The target is arsenate reductase from Gammaproteobacteria, or possibly one domain of it. The binder, an antibody Fv, sits on a patch of helices and loops where acidic side chains lie beside small and nonpolar ones.

Target sequence: MLRLHGIRNCDTVRRARRWLEARGLDYDFHDFRTEGLAAETLADWLERAGCTALVNRRSATWRGLAPEARRRIEAGDCLEVLLAHPTLLRRPVVEHPGGLLVGFDPATWQAVLE

Starting Fv: VH: EVQLQESGPSLVKPSQTLSLTCSVTGDSVTSDAWSWIRKFPGNKLEYMGYINGDGIKIYHPSLKSRISITRDTSKNQYYLQLNSVTTEDTATYYCASMGGDVWGAGTTVTVSS VL: DIVLTQSPATLSVTPGDSVSLSCRASQSIGSFLHWYQQKSHESPRLLIKYANKLESGIPSRFSGSGSGTDFTLSINSVETEDFGMYFCQQVRTTTYTFGGGTKLEIK

This is the structural model for those sequences.
Amino acid sequence: MLRLHGIRNCDTVRRARRWLEARGLDYDFHDFRTEGLAAETLADWLERAGCTALVNRRSATWRGLAPEARRRIEAGDCLEVLLAHPTLLRRPVVEHPGGLLVGFDPATWQAVLE
Amino acid sequence: EVQLQESGPSLVKPSQTLSLTCSVTGDSVTSDAWSWIRKFPGNKLEYMGYINGDGIKIYHPSLKSRISITRDTSKNQYYLQLNSVTTEDTATYYCASMGGDVWGAGTTVTVSS
Amino acid sequence: DIVLTQSPATLSVTPGDSVSLSCRASQSIGSFLHWYQQKSHESPRLLIKYANKLESGIPSRFSGSGSGTDFTLSINSVETEDFGMYFCQQVRTTTYTFGGGTKLEIK
């Protein structure tokens, strides 16, 4: 069973969901804008994927971060910054039997999920 | 230095809406996640909810039907609204950073007819 | 809801004593537990994050230990300014909860 984490109205998340549905792949969706995102979940993702893989440095949220918060992320200290600014996360984050996928890349998803 | 200060009424009648303001100084209200916490008579603490830097709001499920947390970035403030109060909502209300390292002084609100 | 049970409810000690305060969770919370102090007429003060990480500016006589369901706050050689209430808080889920508190008072 796939578990897809993101924000329901995010364009990339909608494209990822359509990609799965077109291939008949079952998934549960977690909308962290409405349900929140637990520190334990983020800590697990950080352990598995690392700060660099999870943080979207091209986002408007990244460009608006205070210098101290940006420096913390660059030093690999991401948990509390991500809790305060979940829109820094690359979306979607997909939990699947073989591991974790971060961000939507159709070529990678085809290789891993099909 | 980040400082938080609660303001609002000290007395609210049953069935009315409790409205409190937290004024944030020394940091932007959008640069962190900010909480409302209350302490009942008898020293019981309850975490009510938070608003984070992205404006995402998470509320305790027992309050979800009655609570609203909002912010005003131009005033650097965030707010608590608690609808349909009863005497059981009598408490000291605190604003705090989500991480718990900064707290306001607290404001005592009595709900009484 | 994750219930945190603190014991004892009241602990009476003489300055210089070393003490341990207990917090027990109704289900595993890993290390996602914070400790606070609250003195009379003051706001809570964060002492320890994530079970054992001492906050900047907190005296080294404070320490935290435990994981899962059983957690301890230790104060080595209690000082007069340490008397007051102590609360644990779980931060594992998005629905944070506090323990009922332990009052540390002078014997």
């Amino acid at each position: 069973m796939l578990r897809l984490h993101g924000i329901r109205n995010c364009d990339t998340v909608r494209r990822a969901r359509r990609w799965l549905e077109a291939r008949g792949l079952d998934y549960d969706f977690h909308d962290f804008r409405t349900e929140g995102l637990a520190a334990e979940t983020l800590a697990d993702w950080l352990e598995r994927a690392g700060c660099t893989a999870l943080v979207n440095r091209r986002s408007a949220t990244w460009r608006g971060l205070a210098p101290e918060a940006r420096r913390r992320i660059e030093a690999g200290d991401c948990l509390e910054v991500l809790l305060a600014h979940p829109t820094l996360l690359r979306r979607p984050v997909v939990e699947h039997p073989g591991g974790l996928l971060v961000g939507f890349d159709p070529a990678t998803w085809q290789a891993v999920l099909e | 230095e980040v400082q938080l200060q609660e303001s609002g009424p000290s007395l609210v009648k049953p069935s009315q809406t409790l409205s409190l303001t937290c004024s944030v100084t020394g940091d932007s209200v959008t640069s962190d996640a900010w909480s409302w916490i209350r302490k009942f008579p008898g020293n019981k603490l309850e975490y009510m909810g938070y608003i984070n830097g992205d404006g995402i709001k998470i509320y305790h499920p027992s309050l979800k039907s009655r609570i609203s947390i909002t912010r005003d970035t131009s005033k650097n403030q965030y707010y608590l609204q608690l609808n349909s109060v009863t005497t059981e909502d009598t408490a000291t209300y605190y604003c705090a950073s989500m991480g718990g390292d900064v707290w306001g002084a607290g404001t005592t609100v009595t709900v009484s007819s | 809801d994750i219930v945190l049970t603190q014991s004892p409810a009241t602990l009476s000690v003489t300055p210089g004593d070393s003490v341990s305060l207990s917090c027990r969770a109704s289900q595993s919370i890993g290390s996602f537990l914070h400790w606070y102090q609250q003195k009379s007429h003051e706001s809570p003060r964060l002492l320890i994050k994530y079970a054992n990480k001492l906050e900047s500016g907190i005296p080294s006589r404070f320490s935290g230990s435990g994981s899962g369901t059983d957690f301890t706050l230790s104060i080595n050689s209690v000082e007069t300014e340490d008397f007051g209430m102590y609360f644990c808080q779980q931060v594992r889920t998005t629905t944070y909860t506090f323990g009922g508190g332990t009052k540390l008072e002078i014997k």

All the structures and binding effects here are model predictions, and experiments might show something different. Numbering is sequential along each chain. Binder residues are marked VH or VL, and unmarked residues belong to the target.

At the start, VH mainly covers the stretch from L83 to T87 and reaches across to R33, E35 and G36. VL covers G36 through E40, along with A43, L79 and E80. Each variant is built on and compared with the template, meaning the best design so far.

We begin with Y to K at VL position 50 in CDR-L2, where the tyrosine lies against L79 and E80 and hydrogen bonds to E80. Introduced into the binder, this replacement gives a predicted affinity that is severely compromised. The model cannot place the complex reliably. Lysine might seem a natural partner for a glutamate, but a flexible, charged chain is probably a poor substitute for the ring's broad surface.

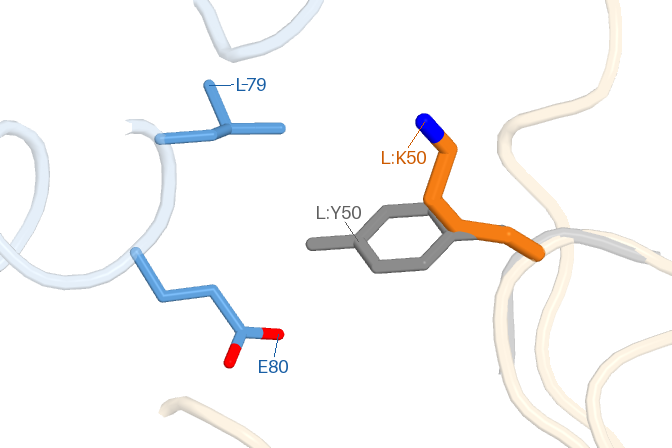
Y to K at VL position 50, laid onto the template's pose near L79 and E80, with the old side chain gray, the new one orange and target residues blue. Here and below, any dashes link polar atoms that lie close in one sampled model; some don't hold up in repeat predictions, and the text doesn't count them.

Next is G to T at VH position 99 in CDR-H3, where the glycine has no steady contact with the target. If I had to sum up the prediction in a word, it'd be better. The threonine rests against E80, probably filling space that glycine leaves empty. This variant becomes the template.

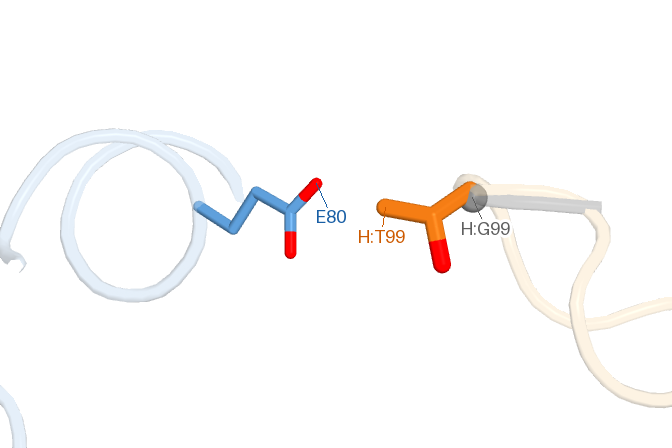
G to T at VH position 99, beside E80.

The next variant combines M to Y at VH position 98, R to S at VL position 92 and T to L at VL position 94. The methionine touches L83, the arginine forms a salt bridge with E40, and the threonine covers G36, L37 and A38. When these are introduced, the modelled complex is weaker. The tyrosine and leucine keep their predecessors' partners, while the serine hydrogen bonds to E40 and pairs its backbone with those of A39 and E40. The larger side chains may fit less well, but the contacts single out no cause.

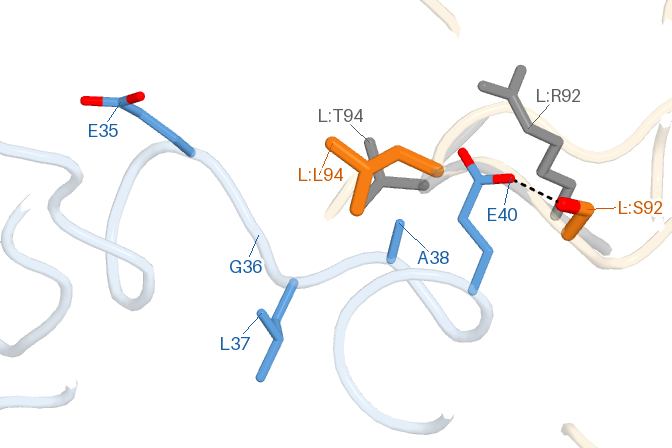
T to L at VL position 94 and R to S at VL position 92, with E35 through A38 and E40.

Now take D to Y at VH position 54 with R to N at VL position 92. The aspartate touches H85 and hydrogen bonds to the side chain and backbone of T87, and the arginine pairs with E40. Together they give a predicted affinity that is badly compromised, with no dependable binding geometry. A bulky ring could disrupt the close polar fit at T87, though neither replacement is tested alone.

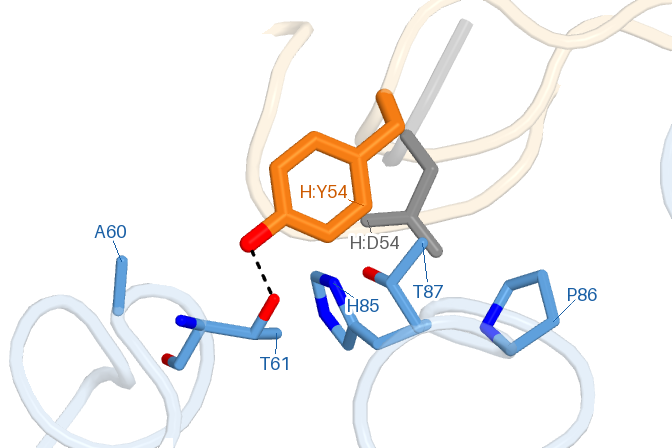
D to Y at VH position 54, near T61, H85, P86 and T87.

Another variant brings T to I at VH position 30, F to M at VL position 32 and V to L at VL position 91. The threonine grazes H85 and the valine grazes A39, while the phenylalanine spans A39, E40 and A43. I'd sum up this prediction as much worse. The isoleucine and leucine remain marginal contacts, and the methionine misses A43. VL Y50 also loses its packing against E80, and VL T94 its packing against L37, suggesting that the VL face sits less snugly.

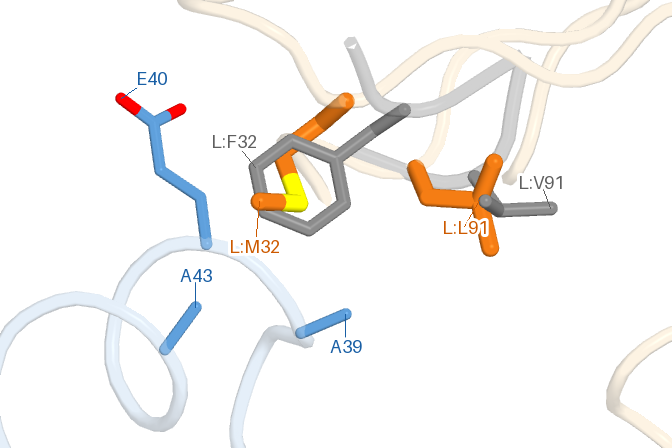
F to M at VL position 32 and V to L at VL position 91, with A39, E40 and A43.

Next come S to Q at VH position 31, Y to R at VL position 50 and T to R at VL position 94. The serine's backbone hydrogen bonds to H85, the tyrosine holds L79 and E80, and the threonine covers G36 through A38. With these introduced, the modelled complex is far weaker. The glutamine turns to G64, L65 and A66, VL R50 keeps only L79, and VL R94 shifts toward E35. VH N52 loses P86 and VH I58 loses G36. The long side chains seem to find new partners at the expense of the original fit.

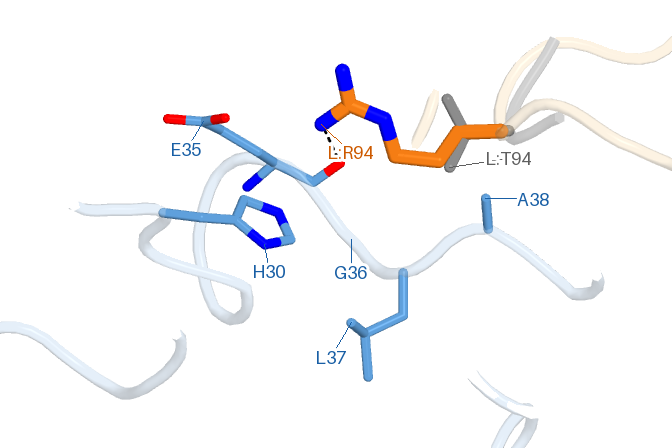
T to R at VL position 94, near E35, G36, L37 and A38.

Within VH, we try A to N at position 33, G to D at position 53 and I to L at position 56. The alanine touches A84, the glycine makes a backbone-to-backbone hydrogen bond with A84, and the isoleucine rests against R33 and P86. These replacements give a predicted affinity that is severely compromised, and the complex has no clear arrangement. Enlarging both small residues beside A84 may cause crowding, although the leucine could also contribute.

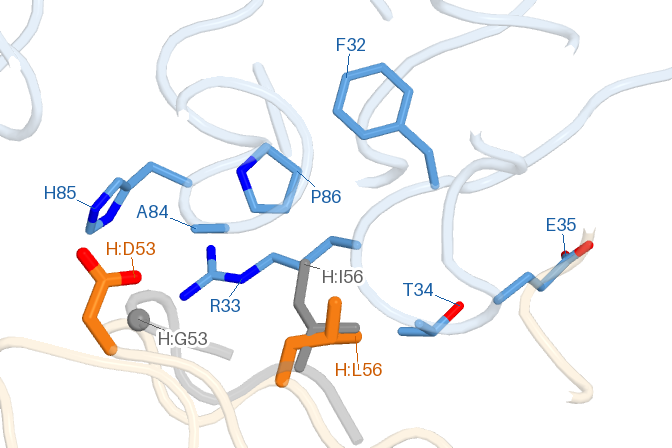
I to L at VH position 56 and G to D at VH position 53, with R33, A84, H85 and P86.

The following variant pairs D to G at VH position 32 with G to K at VH position 53. The aspartate only brushes A84 and H85, and the glycine bonds to the A84 backbone. The prediction, in brief, is much worse. Again the model finds no convincing placement. Lysine may be too large here, or the aspartate may help shape its own loop.

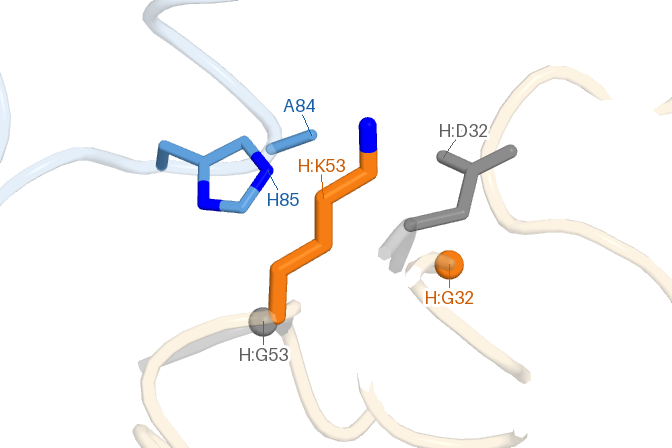
G to K at VH position 53 and D to G at VH position 32, beside A84 and H85.

R to A at VL position 92 changes only the arginine that forms the salt bridge with E40. When it is introduced, the modelled complex is about as tight as before. The alanine's backbone hydrogen bonds to the backbones of A39 and E40, which may offset the lost bridge. Exposed charge pairs often add little, since water competes for both partners. The template stays.

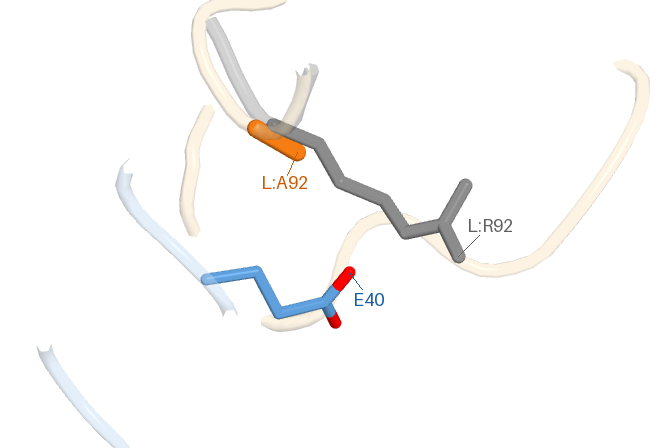
R to A at VL position 92, beside E40.

D to E at VH position 54 lengthens the acid that touches H85 and bonds to T87. Introduced into the binder, it gives a predicted affinity that is compromised. The glutamate keeps those contacts, but VH N52 and VH I56 both lose P86. The extra carbon probably nudges CDR-H2 away, so even a conservative replacement can cost its neighbors.

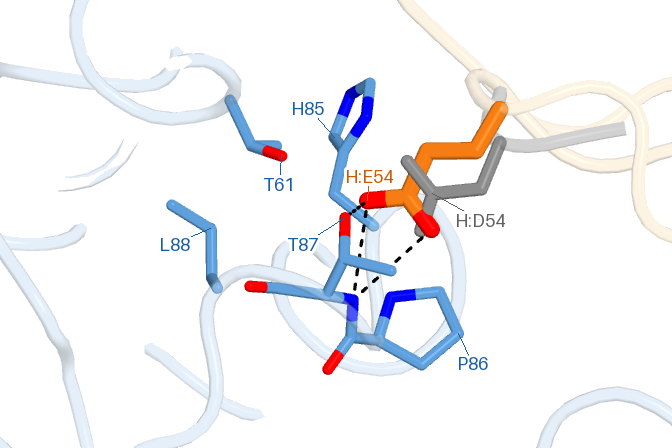
D to E at VH position 54, with H85, P86 and T87.

In the same loop, N to V at VH position 52 comes with I to N at VH position 58. The original asparagine touches A84 and P86, and the isoleucine lies against G36. My word for this prediction would be worse. The valine keeps both partners, but the new asparagine only skims E35 and G36, and VH D54 loses H85. Reduced nonpolar contact at G36 is one plausible cause.

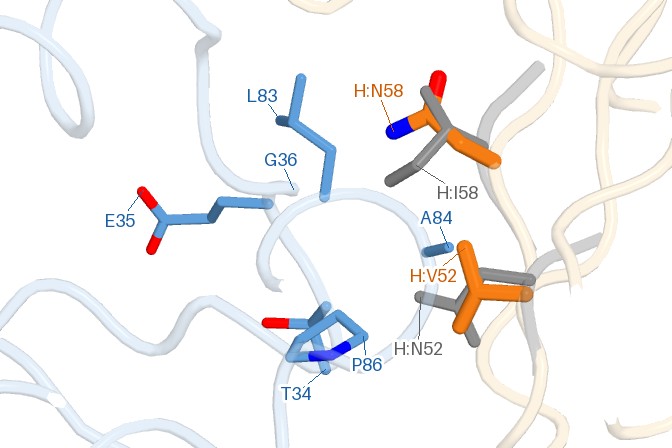
N to V at VH position 52 and I to N at VH position 58, with E35, G36, A84 and P86.

Y to F at VL position 50 removes just the hydroxyl from the ring that contacts L79 and E80. When it is introduced, the modelled complex is weaker. The ring stays against both residues, but the hydrogen bond to E80 is gone, and new backbone bonds from VL R92 to A39 and E40 do not make up for it. The milder loss than with lysine suggests that ring and hydroxyl both matter.

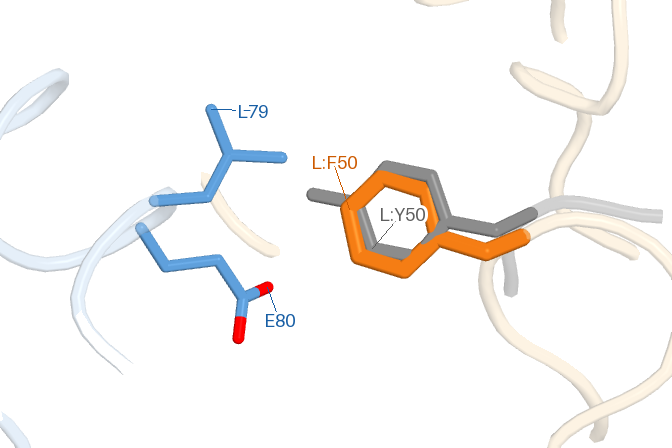
Y to F at VL position 50, with L79 and E80.

Now we combine S to N at VH position 31, R to A at VL position 92 and T to V at VL position 94. The old residues supply, respectively, the backbone bond to H85, the salt bridge to E40 and the cover over G36 through A38. The combination gives a predicted affinity that is improved. The asparagine keeps the H85 bond, the alanine touches E40 and bonds to the A39 and E40 backbones, and the valine keeps threonine's partners.

Since the alanine alone is neutral, the gain probably involves one or both of the others. Valine has threonine's shape without its hydroxyl, which may suit this largely nonpolar loop. All three replacements enter the template.

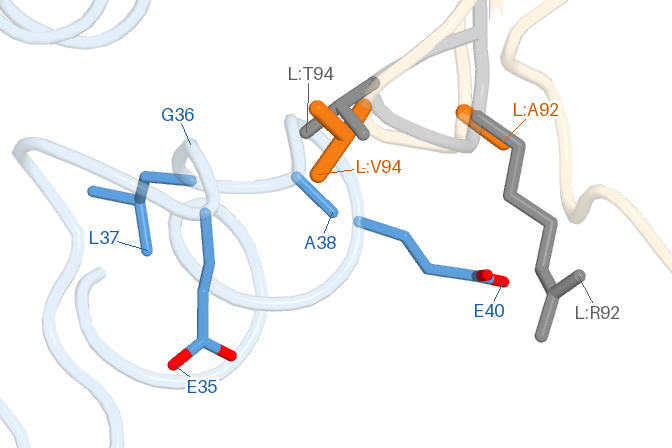
T to V at VL position 94 and R to A at VL position 92, with E35 through A38 and E40.

G to Q at VH position 53 alters only the glycine bonded to the A84 backbone. I'd sum up the prediction as far worse. The bond survives and the glutamine adds contact with A84 and H85, so lost contacts do not explain the result. The loop may need a backbone shape that glycine adopts easily, or have too little room for a side chain.

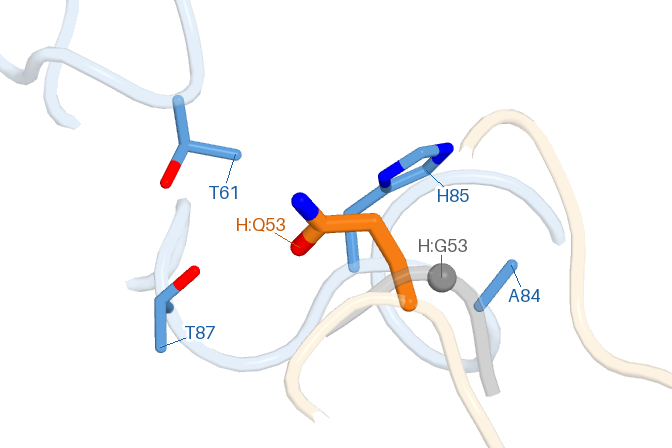
G to Q at VH position 53, near T61, A84, H85 and T87.

Staying in VH, the next variant has G to L at position 53, D to E at position 54 and I to L at position 56. The old residues contact A84, then H85 and T87, then R33 and P86. With these introduced, the modelled complex is much weaker. VH L53 touches A84 and H85 without the backbone bond, VH E54 holds only T87, and VH L56 only R33. VH N31 loses its H85 bond, and VH A33 and VH N52 lose A84. This looks like a wider loosening, consistent with the single replacements at VH positions 53 and 54.

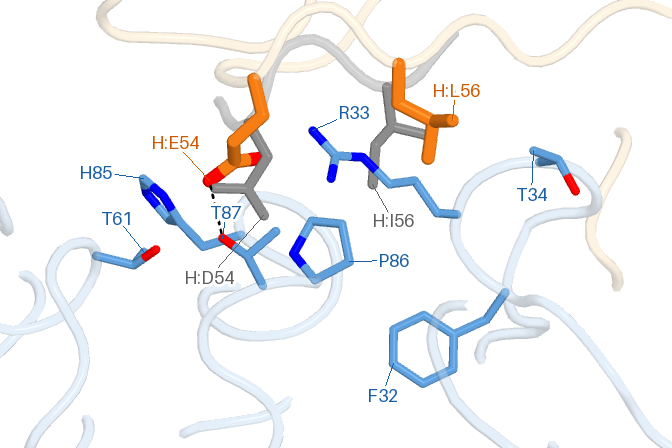
D to E at VH position 54 and I to L at VH position 56, with R33, H85, P86 and T87.

I to M at VH position 56 is paired with G to K at VL position 30. The isoleucine rests against R33 and P86, while the glycine scarcely reaches E40. Introduced together, they give a predicted affinity that is improved. The methionine keeps both partners, and the lysine lies against E40, though without a salt bridge. Methionine's flexibility, lysine's added surface and a positive charge near an acid could each help. Both are carried into the template.

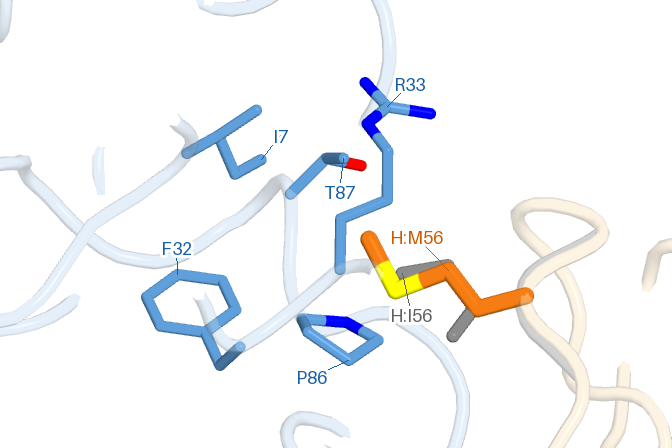
I to M at VH position 56, with I7, F32, R33, P86 and T87.

T to I at VH position 99 replaces the threonine resting against E80. In a word, the prediction is neutral. The isoleucine makes the same contact, suggesting that a branched side chain matters more here than a hydroxyl. The template keeps threonine.

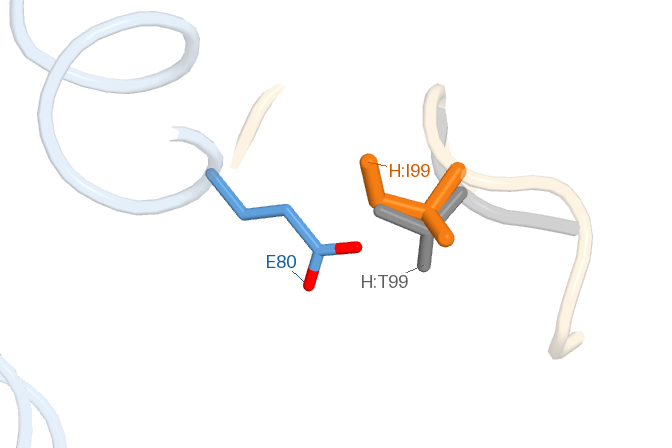
T to I at VH position 99, beside E80.

The best design overall therefore carries VH N31, M56 and T99 with VL K30, A92 and V94. It is predicted to bind far better than the starting Fv, and its interface is modelled with confidence.

Final Fv: VH: EVQLQESGPSLVKPSQTLSLTCSVTGDSVTNDAWSWIRKFPGNKLEYMGYINGDGMKIYHPSLKSRISITRDTSKNQYYLQLNSVTTEDTATYYCASMTGDVWGAGTTVTVSS VL: DIVLTQSPATLSVTPGDSVSLSCRASQSIKSFLHWYQQKSHESPRLLIKYANKLESGIPSRFSGSGSGTDFTLSINSVETEDFGMYFCQQVATVTYTFGGGTKLEIK

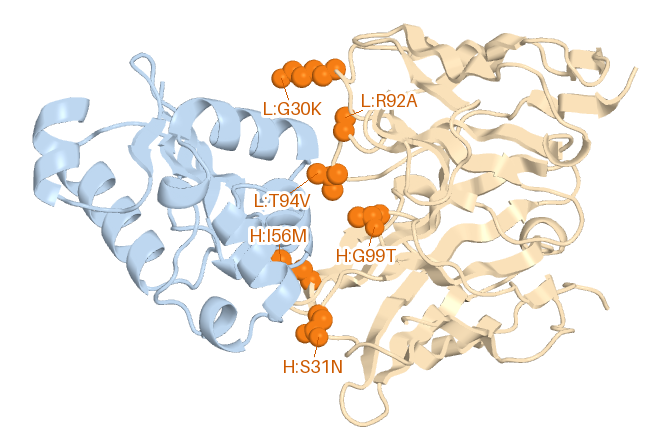
The whole final complex, with the target pale blue, the binder pale orange and side chains that differ from the start as orange spheres.

So what does this target want from a binder? Along A84 to T87, the predictions favor a close fit, with glycine at VH position 53 and the short acid aspartate at VH position 54. At L79 and E80 they favor tyrosine at VL position 50, with both ring and hydroxyl, and threonine or isoleucine at VH position 99. The best design also retains VH M98 against L83 and the salt bridge from VL K49 to E80.

With less certainty, because these positions change only in combinations, the predictions favor phenylalanine at VL position 32, lysine at VL position 30 near E40, a compact valine at VL position 94, asparagine at VH position 31 and methionine at VH position 56. Arginine at VL position 92 appears dispensable, since alanine does as well. They argue against adding a side chain at VH position 53, enlarging VH D54, or trading VL Y50 for a positive charge just because E80 is nearby.